The starting design is an antibody Fv modelled against a putative addiction module antidote protein from Pseudomonadota, whose largely helical surface it meets with both chains.

Target sequence: MTLYARMEEAPDDAAFIAAALGDIARARGMSQLARDTGLGRESLYKALSGEGNPSFGTILKVIHALGLKLTATPAGPS

Starting design: VH: QVQLVQSGAEVKKPGASVKVSCKASGYTFIVFIIHWVRQAPGQGLEWMGYIKPLYGETKYNEKFKGKATMTSDTSASTAYMELSSLRSDDTAVYYCARSIVVSYAMDYWGQGTTVTVSS VL: DIVMTQSPSTLSASVGDRVTITCKASQSIEDYLAWYQQKPGKAPKLLISDADLLQSGVPSRFSGSGSGTEFTLTISSLQPDDFATYFCQQYDDDSLTFGQGTKLEIK

Predicted starting complex, target first:
Amino acid sequence: MTLYARMEEAPDDAAFIAAALGDIARARGMSQLARDTGLGRESLYKALSGEGNPSFGTILKVIHALGLKLTATPAGPS
Amino acid sequence: QVQLVQSGAEVKKPGASVKVSCKASGYTFIVFIIHWVRQAPGQGLEWMGYIKPLYGETKYNEKFKGKATMTSDTSASTAYMELSSLRSDDTAVYYCARSIVVSYAMDYWGQGTTVTVSS
Amino acid sequence: DIVMTQSPSTLSASVGDRVTITCKASQSIEDYLAWYQQKPGKAPKLLISDADLLQSGVPSRFSGSGSGTEFTLTISSLQPDDFATYFCQQYDDDSLTFGQGTKLEIK
């Protein structure tokens, strides 16, 4: 599974999405991510563990440092 | 109150198989990694592989490919490891342990399952 | 695989001693290193992650240091509860490896 497919396939739940983003982050390198975001290792671990409740700002920093862009797509009829 | 509880000790003959269970509680099972680690009598720790229950992704230490099969049942919050074609040198204590997806340090461990393979 | 070599294999010390256990990696693992304590008949217990991050509930007399290829675990003043076997473990790549262990014995 490609790194980006994990984000698309993650259940629509904050913990699952954070863990999926964490998989991408580890594959890219956690030390570099800490440097690029300016966040401490412990803060990144909490944010991306699937058990934390990270701020949206923290998640955006991670997304941008990974070279990703957050977009929104209209939900179809359920 | 994170807890990993493993199935009980097993005595097997060479050629048999065994399936060890690891039931998790106190955390969101599907988003954490479960590792399996073995320890032969009087020996050190040896990583066998992991499963990521969210996607069913597994990675095996090359030494255990074909010997070990790791699975999980998300609805039961349980991970399994099956060892096939048992030999006497498979006698060991087998641990499950968890980690988060971004750090593979293992913060909680099961109590261990002793598997004894004797003729 | 990344080989983790611990030294010494056995260390004899007295209560109150300062002890240092070392762990050497066959290639740089940055700071992706954990230390575990294991007592006979028990599962390992995580003491330190990321080379120097003390885990919750672990006494402050334990500390870790190092980066790259050389790492140390230090116990500043040994207590009776500290006589155990200690393992390092790398997680720089997904093929995790442990050191062979260091047995800390009462002198």

Residues are numbered sequentially along each chain, not by an antibody scheme. Heavy CDR3 lays its side chains against target Ala19, Gly22, Met30, Tyr45 and Leu48. Around them, acidic binder residues pair with target Arg6, Arg26 and Arg41.

Every structure and binding outcome here is computed rather than measured. Each round edits the reference, the best design so far, and is compared with it.

Problem: Is the variant with heavy valine 101 to leucine and heavy serine 103 to leucine worth pursuing for binding?

Solution: No, it is predicted to bind far worse. In the reference, Val101 rests on target Ala19 and Gly22, and Ser103 on target Tyr45. Two leucines may crowd this patch, but the variant cannot be placed reliably.

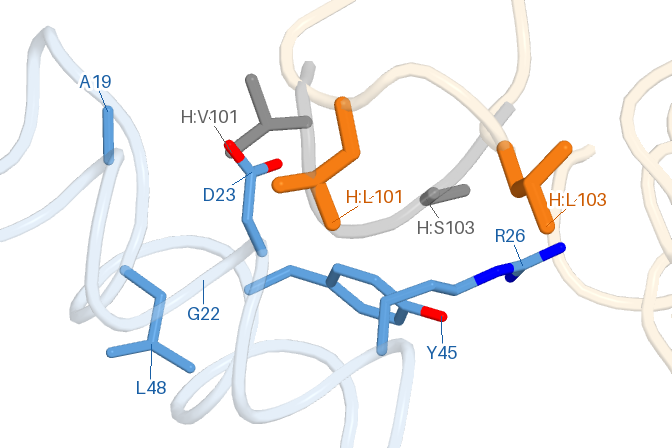
Heavy valine 101 and serine 103 to leucine near target Ala19, Gly22 and Tyr45, with old side chains gray, new ones orange and target residues blue. Dashes in these pictures mark polar contacts in a single prediction; a bond that most other predictions lack is treated as absent in the text.

Problem: Should I prioritize heavy glutamate 57 to glutamine with heavy valine 101 to isoleucine?

Solution: No, predicted binding falls. The binding geometry is uncertain, but neutral glutamine cannot keep Glu57's salt bridge to target Arg6, and isoleucine would add branched bulk beside target Ala19.

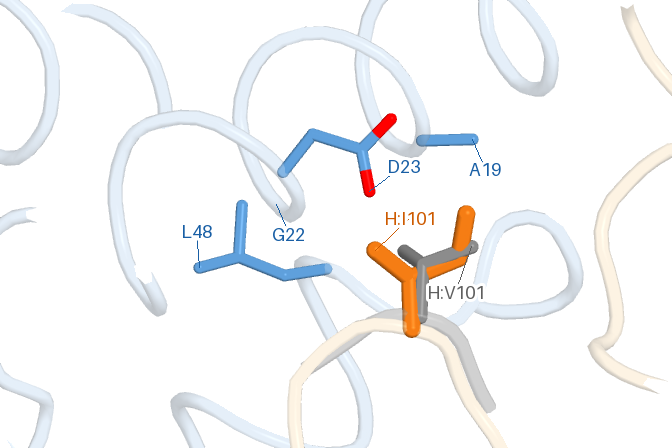
Heavy valine 101 to isoleucine, with target Ala19 and Gly22.

Problem: Should I expect heavy tyrosine 55 to asparagine and heavy serine 103 to proline to boost binding?

Solution: No, expect a large decline. Tyr55 lies against target Arg6 and hydrogen-bonds to its backbone. Asparagine may fall short, and proline may distort the loop beside target Tyr45, though no dependable structure emerges to confirm either.

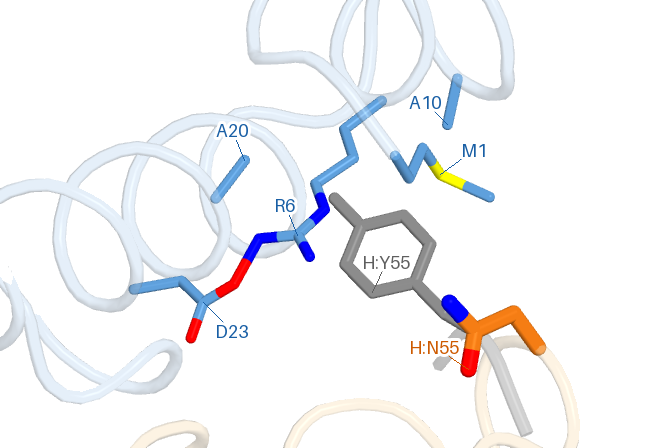
Heavy tyrosine 55 to asparagine, with target Arg6 and Asp23.

Problem: Is light tyrosine 32 to phenylalanine with light leucine 53 to phenylalanine worth pursuing?

Solution: Yes, modelled binding improves, and this becomes the reference. Tyr32 hydrogen-bonds to target Met30 and Ser31, whereas Phe32, lacking the hydroxyl, only grazes them. Phe53 sits against target Glu42 just as leucine does. These contacts do not explain the gain.

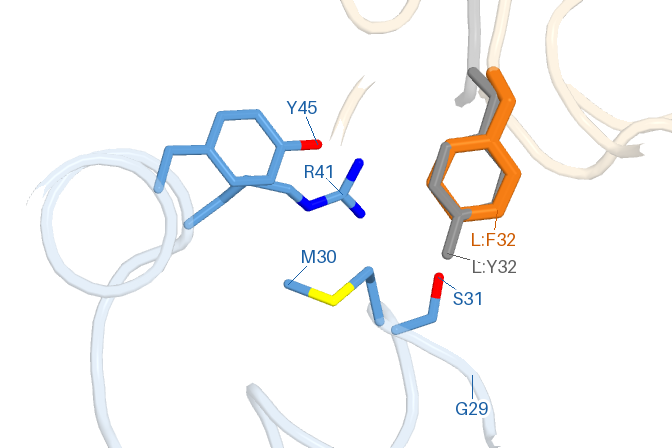
Light tyrosine 32 to phenylalanine, with target Met30, Ser31 and Arg41.

Problem: Should I prioritize heavy glutamate 57 to glutamine with heavy valine 102 to isoleucine?

Solution: No, predicted binding falls sharply, leaving no trustworthy complex. Val102 nestles among target Gly22, Met30, Tyr45 and Leu48, where an extra carbon may not fit. Giving up the charge that pairs with target Arg6 could also be responsible.

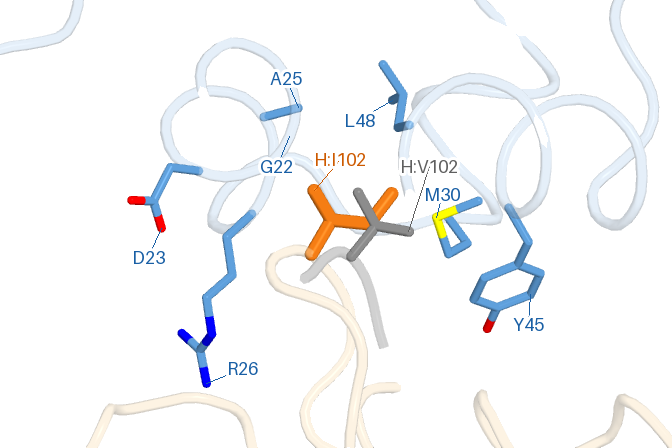
Heavy valine 102 to isoleucine, with target Gly22, Met30, Tyr45 and Leu48.

Problem: Should I expect a boost from heavy tyrosine 55 to serine and heavy tyrosine 104 to phenylalanine?

Solution: No, expect a decline. Phe104 keeps a ring against target Arg26, but little Ser55 loses tyrosine's contacts with target Arg6 and Ala20. Heavy Val31, Leu54 and Glu57 also lose their hold on target Phe16, Pro11 and Arg6, respectively, suggesting that this whole edge loosens.

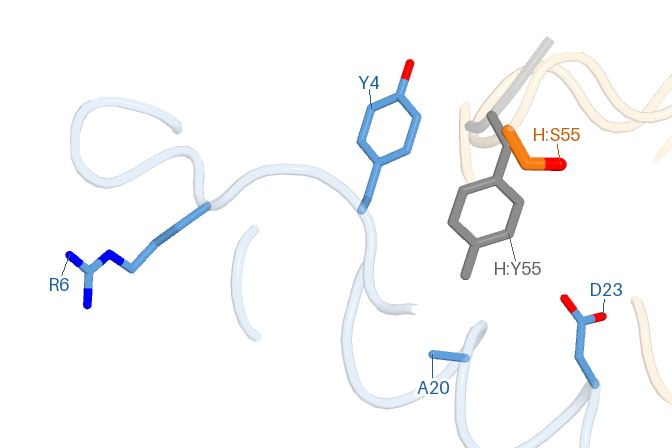
Heavy tyrosine 55 to serine, with target Arg6 and Ala20.

Problem: Is heavy valine 102 to tyrosine with light aspartate 92 to glycine worth pursuing?

Solution: No, computed binding is far worse, and the new contacts cannot be trusted. Tyrosine is probably too large for valine's niche by target Met30 and Leu48. Asp92 only brushes target Arg26, but glycine could slacken its loop.

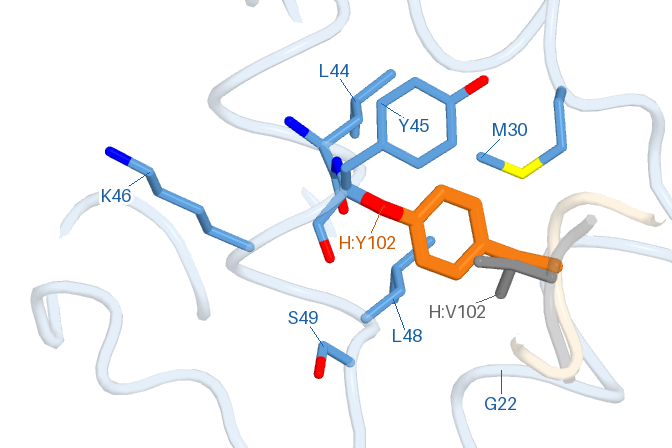
Heavy valine 102 to tyrosine, with target Met30, Tyr45 and Leu48.

Problem: Should I prioritize heavy tyrosine 104 to asparagine when choosing which binders to make?

Solution: No, this edit alone sharply lowers predicted binding and leaves the docking uncertain. Tyr104 lies against target Arg26, and small, polar asparagine probably cannot replace the broad face that a ring offers arginine.

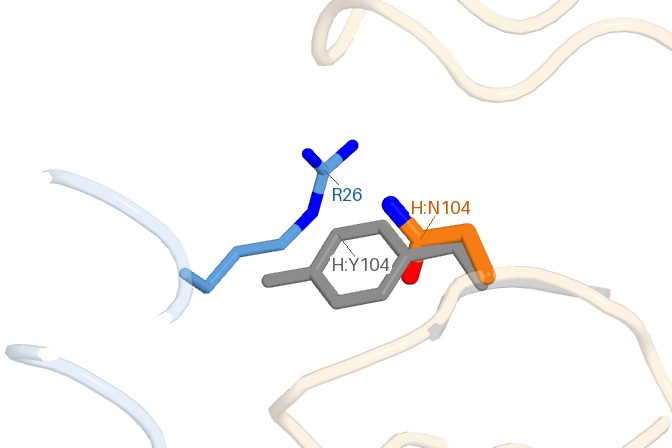
Heavy tyrosine 104 to asparagine, with target Arg26.

Problem: Should I expect light aspartate 93 to phenylalanine and light aspartate 94 to isoleucine to boost binding?

Solution: No, expect a steep decline. Asp94 forms a salt bridge with target Arg26, which Asp93 skims. Hydrophobic replacements presumably leave that arginine without its countercharge, although the variant has no reliable placement.

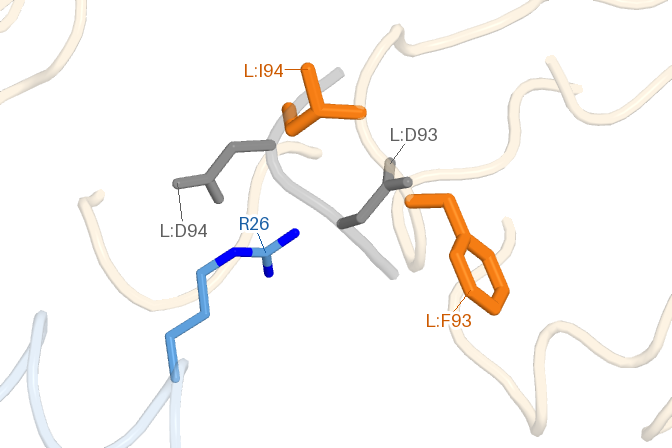
Light aspartate 93 to phenylalanine and aspartate 94 to isoleucine, with target Arg26.

Problem: Is the heavy valine 101 to methionine variant worth pursuing?

Solution: Yes, it is predicted to bind better and becomes the reference. Met101 keeps the contact with target Ala19 and trades target Gly22 for Asp23, to which heavy Tyr55 gains a hydrogen bond. A flexible, unbranched chain may follow this helix more easily than a branched one.

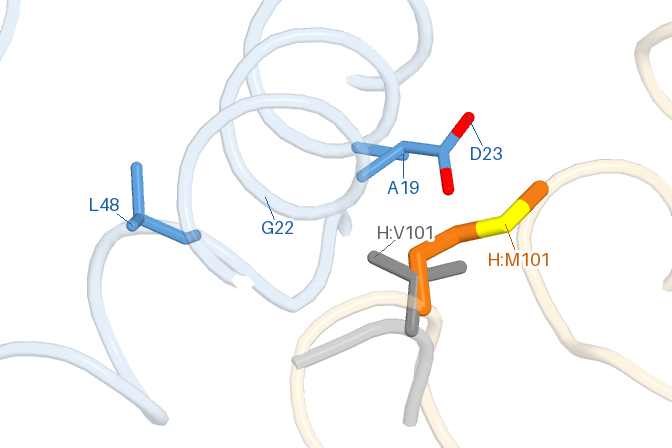
Heavy valine 101 to methionine, with target Ala19, Gly22 and Asp23.

Problem: Should I prioritize light aspartate 50 to valine with light phenylalanine 53 to histidine?

Solution: No, modelled binding falls. Val50 still touches target Tyr45 but forfeits aspartate's hydrogen bond to it and the salt bridge to target Arg41. His53 scarcely reaches target Glu42, and heavy Thr28 loses a hydrogen bond to target Glu51. Any of these losses could contribute.

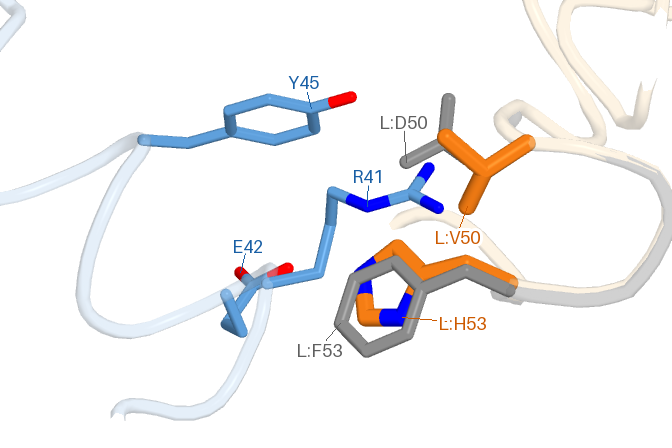
Light aspartate 50 to valine and phenylalanine 53 to histidine, with target Arg41, Glu42 and Tyr45.

Problem: Should I expect a boost from heavy isoleucine 30 to phenylalanine and heavy tyrosine 55 to histidine?

Solution: No, expect a large drop. Phe30 stays on target Phe16, but heavy Val31 shifts from there to target Ala15. His55 hydrogen-bonds to target Arg6 yet loses tyrosine's contacts with target Glu9 and Asp23, perhaps because it is shorter.

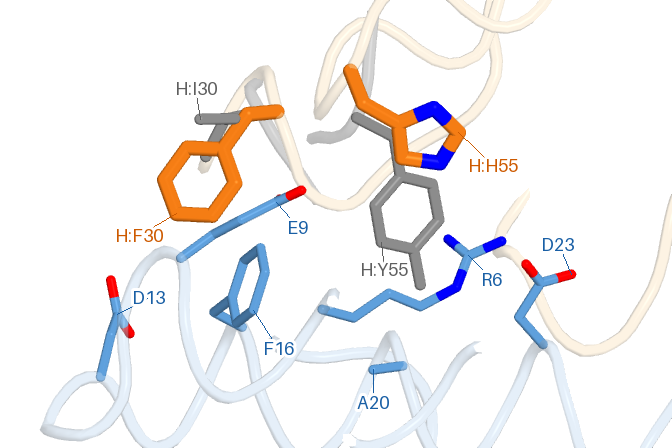
Heavy isoleucine 30 to phenylalanine and tyrosine 55 to histidine, with target Arg6, Phe16 and Asp23.

Problem: Is heavy alanine 105 to arginine with light tyrosine 91 to leucine worth pursuing?

Solution: Yes, predicted binding improves, and both edits enter the reference. Ala105 makes no lasting contact, whereas Arg105 forms a salt bridge with target Glu42 and leans on target Tyr45. Leu91 preserves a backbone hydrogen bond to target Arg26. The new contacts plausibly help, but neither edit is tested alone.

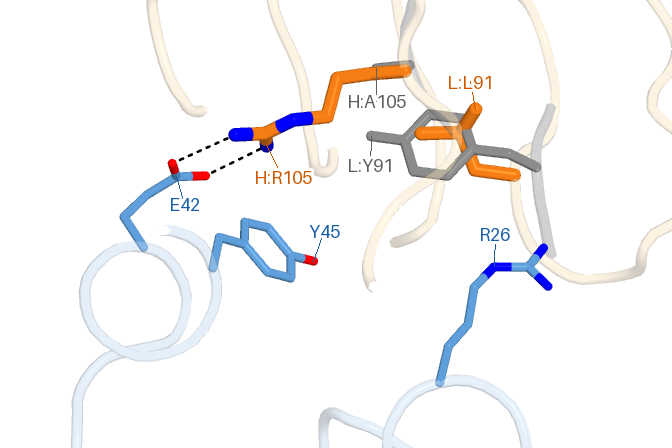
Heavy alanine 105 to arginine and light tyrosine 91 to leucine, with target Arg26, Glu42 and Tyr45.

Problem: Should I prioritize heavy phenylalanine 32 to tyrosine with light aspartate 50 to tryptophan?

Solution: No, computed binding falls steeply. Either ring at heavy 32 rests on target Glu51. Trp50 lies against target Arg41 and Tyr45 without aspartate's salt bridge or hydrogen bond, so bulk seems a poor substitute for charge. Packing is also lost between light Phe32 and target Arg41, and between heavy Tyr55 and target Asp23.

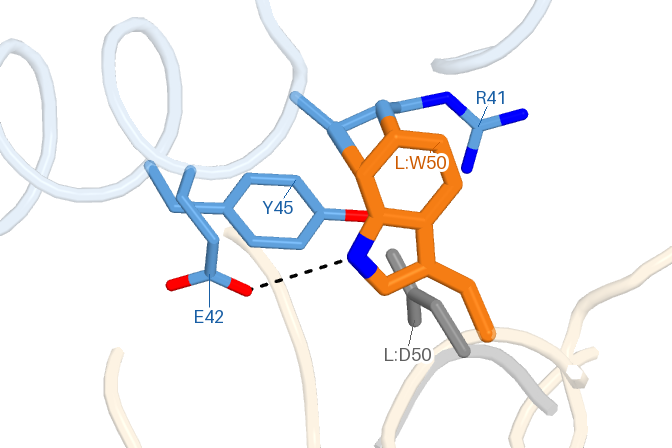
Light aspartate 50 to tryptophan, with target Arg41 and Tyr45.

Problem: Should I expect heavy methionine 101 to valine and light phenylalanine 53 to isoleucine to boost binding?

Solution: No, expect a decline. Ile53 still meets target Glu42, but Val101 retreats from target Asp23 to Gly22, and heavy Tyr55 loses its hold on that aspartate. This mirrors the earlier gain and suggests that methionine supports the arrangement.

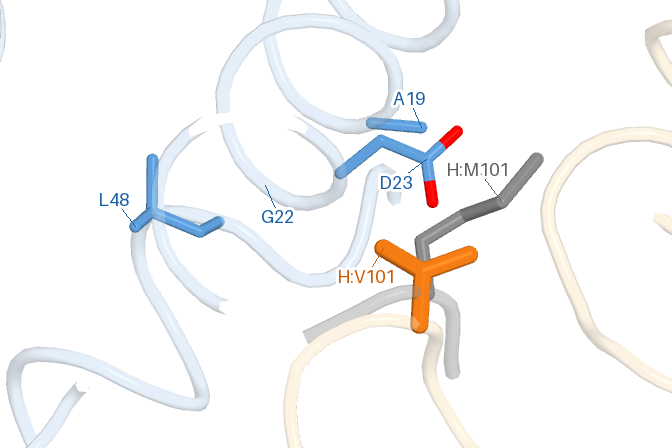
Heavy methionine 101 to valine, with target Ala19, Gly22 and Asp23.

Problem: Is heavy lysine 52 to glutamate with light aspartate 93 to glutamate worth pursuing?

Solution: No, it is predicted to bind far worse, with no credible bound arrangement. Lys52 sits near the like-charged target Arg6 but pairs with target Asp23, which glutamate would likely repel. The light edit, at the fringe of target Arg26, keeps its charge but may still contribute.

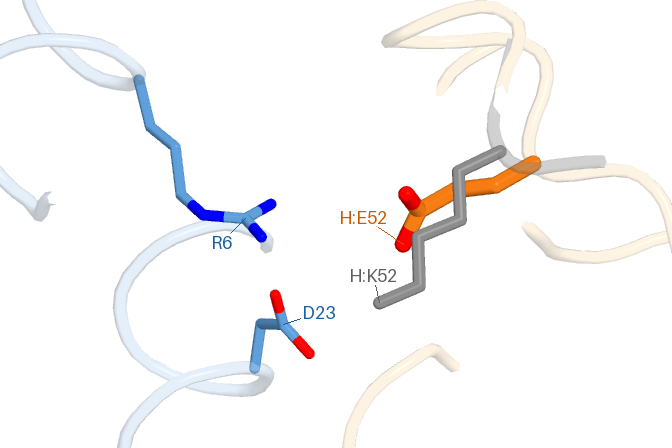
Heavy lysine 52 to glutamate, with target Arg6 and Asp23.

The best design carries five new residues: heavy Met101 and Arg105, and light Phe32, Phe53 and Leu91. Its interface is modelled with confidence, and its predicted binding is far better than that of the start.

Final design: VH: QVQLVQSGAEVKKPGASVKVSCKASGYTFIVFIIHWVRQAPGQGLEWMGYIKPLYGETKYNEKFKGKATMTSDTSASTAYMELSSLRSDDTAVYYCARSIMVSYRMDYWGQGTTVTVSS VL: DIVMTQSPSTLSASVGDRVTITCKASQSIEDFLAWYQQKPGKAPKLLISDADFLQSGVPSRFSGSGSGTEFTLTISSLQPDDFATYFCQQLDDDSLTFGQGTKLEIK

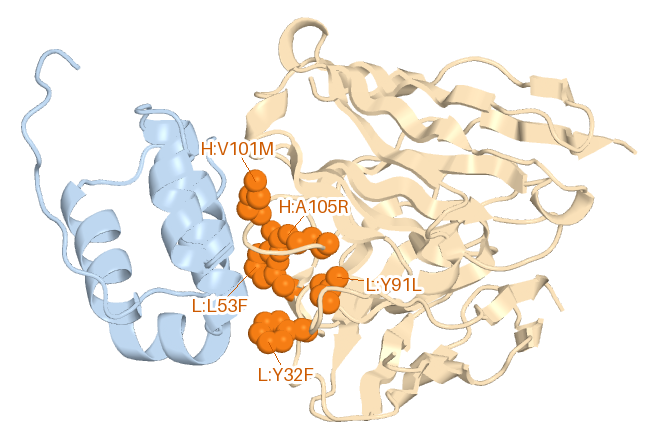
The final complex, with the target pale blue, the binder pale orange and side chains that differ from the start as orange spheres.

For this target, the predictions favor a closely fitted hydrophobic centre on heavy CDR3: Ile100 against target Tyr45, flexible Met101 along target Ala19 and Asp23, and compact Val102 by target Met30 and Leu48, followed by small Ser103. They favor aromatic rings at heavy 104, facing target Arg26, and at heavy 55, where tyrosine spans target Arg6 and Asp23. The light phenylalanines are supported as a pair, and light Leu91 only alongside heavy Arg105.

Around that centre, they favor complementary charges: heavy Glu57 for target Arg6, light Asp94 for target Arg26, light Asp31 and Asp50 for target Arg41, heavy Lys52 for target Asp23, and heavy Arg105 for target Glu42. Though most of the evidence comes from paired edits, the predictions argue against removing or reversing these charges, enlarging heavy 102 or 103, and shortening heavy 55 or 104 to a small polar residue.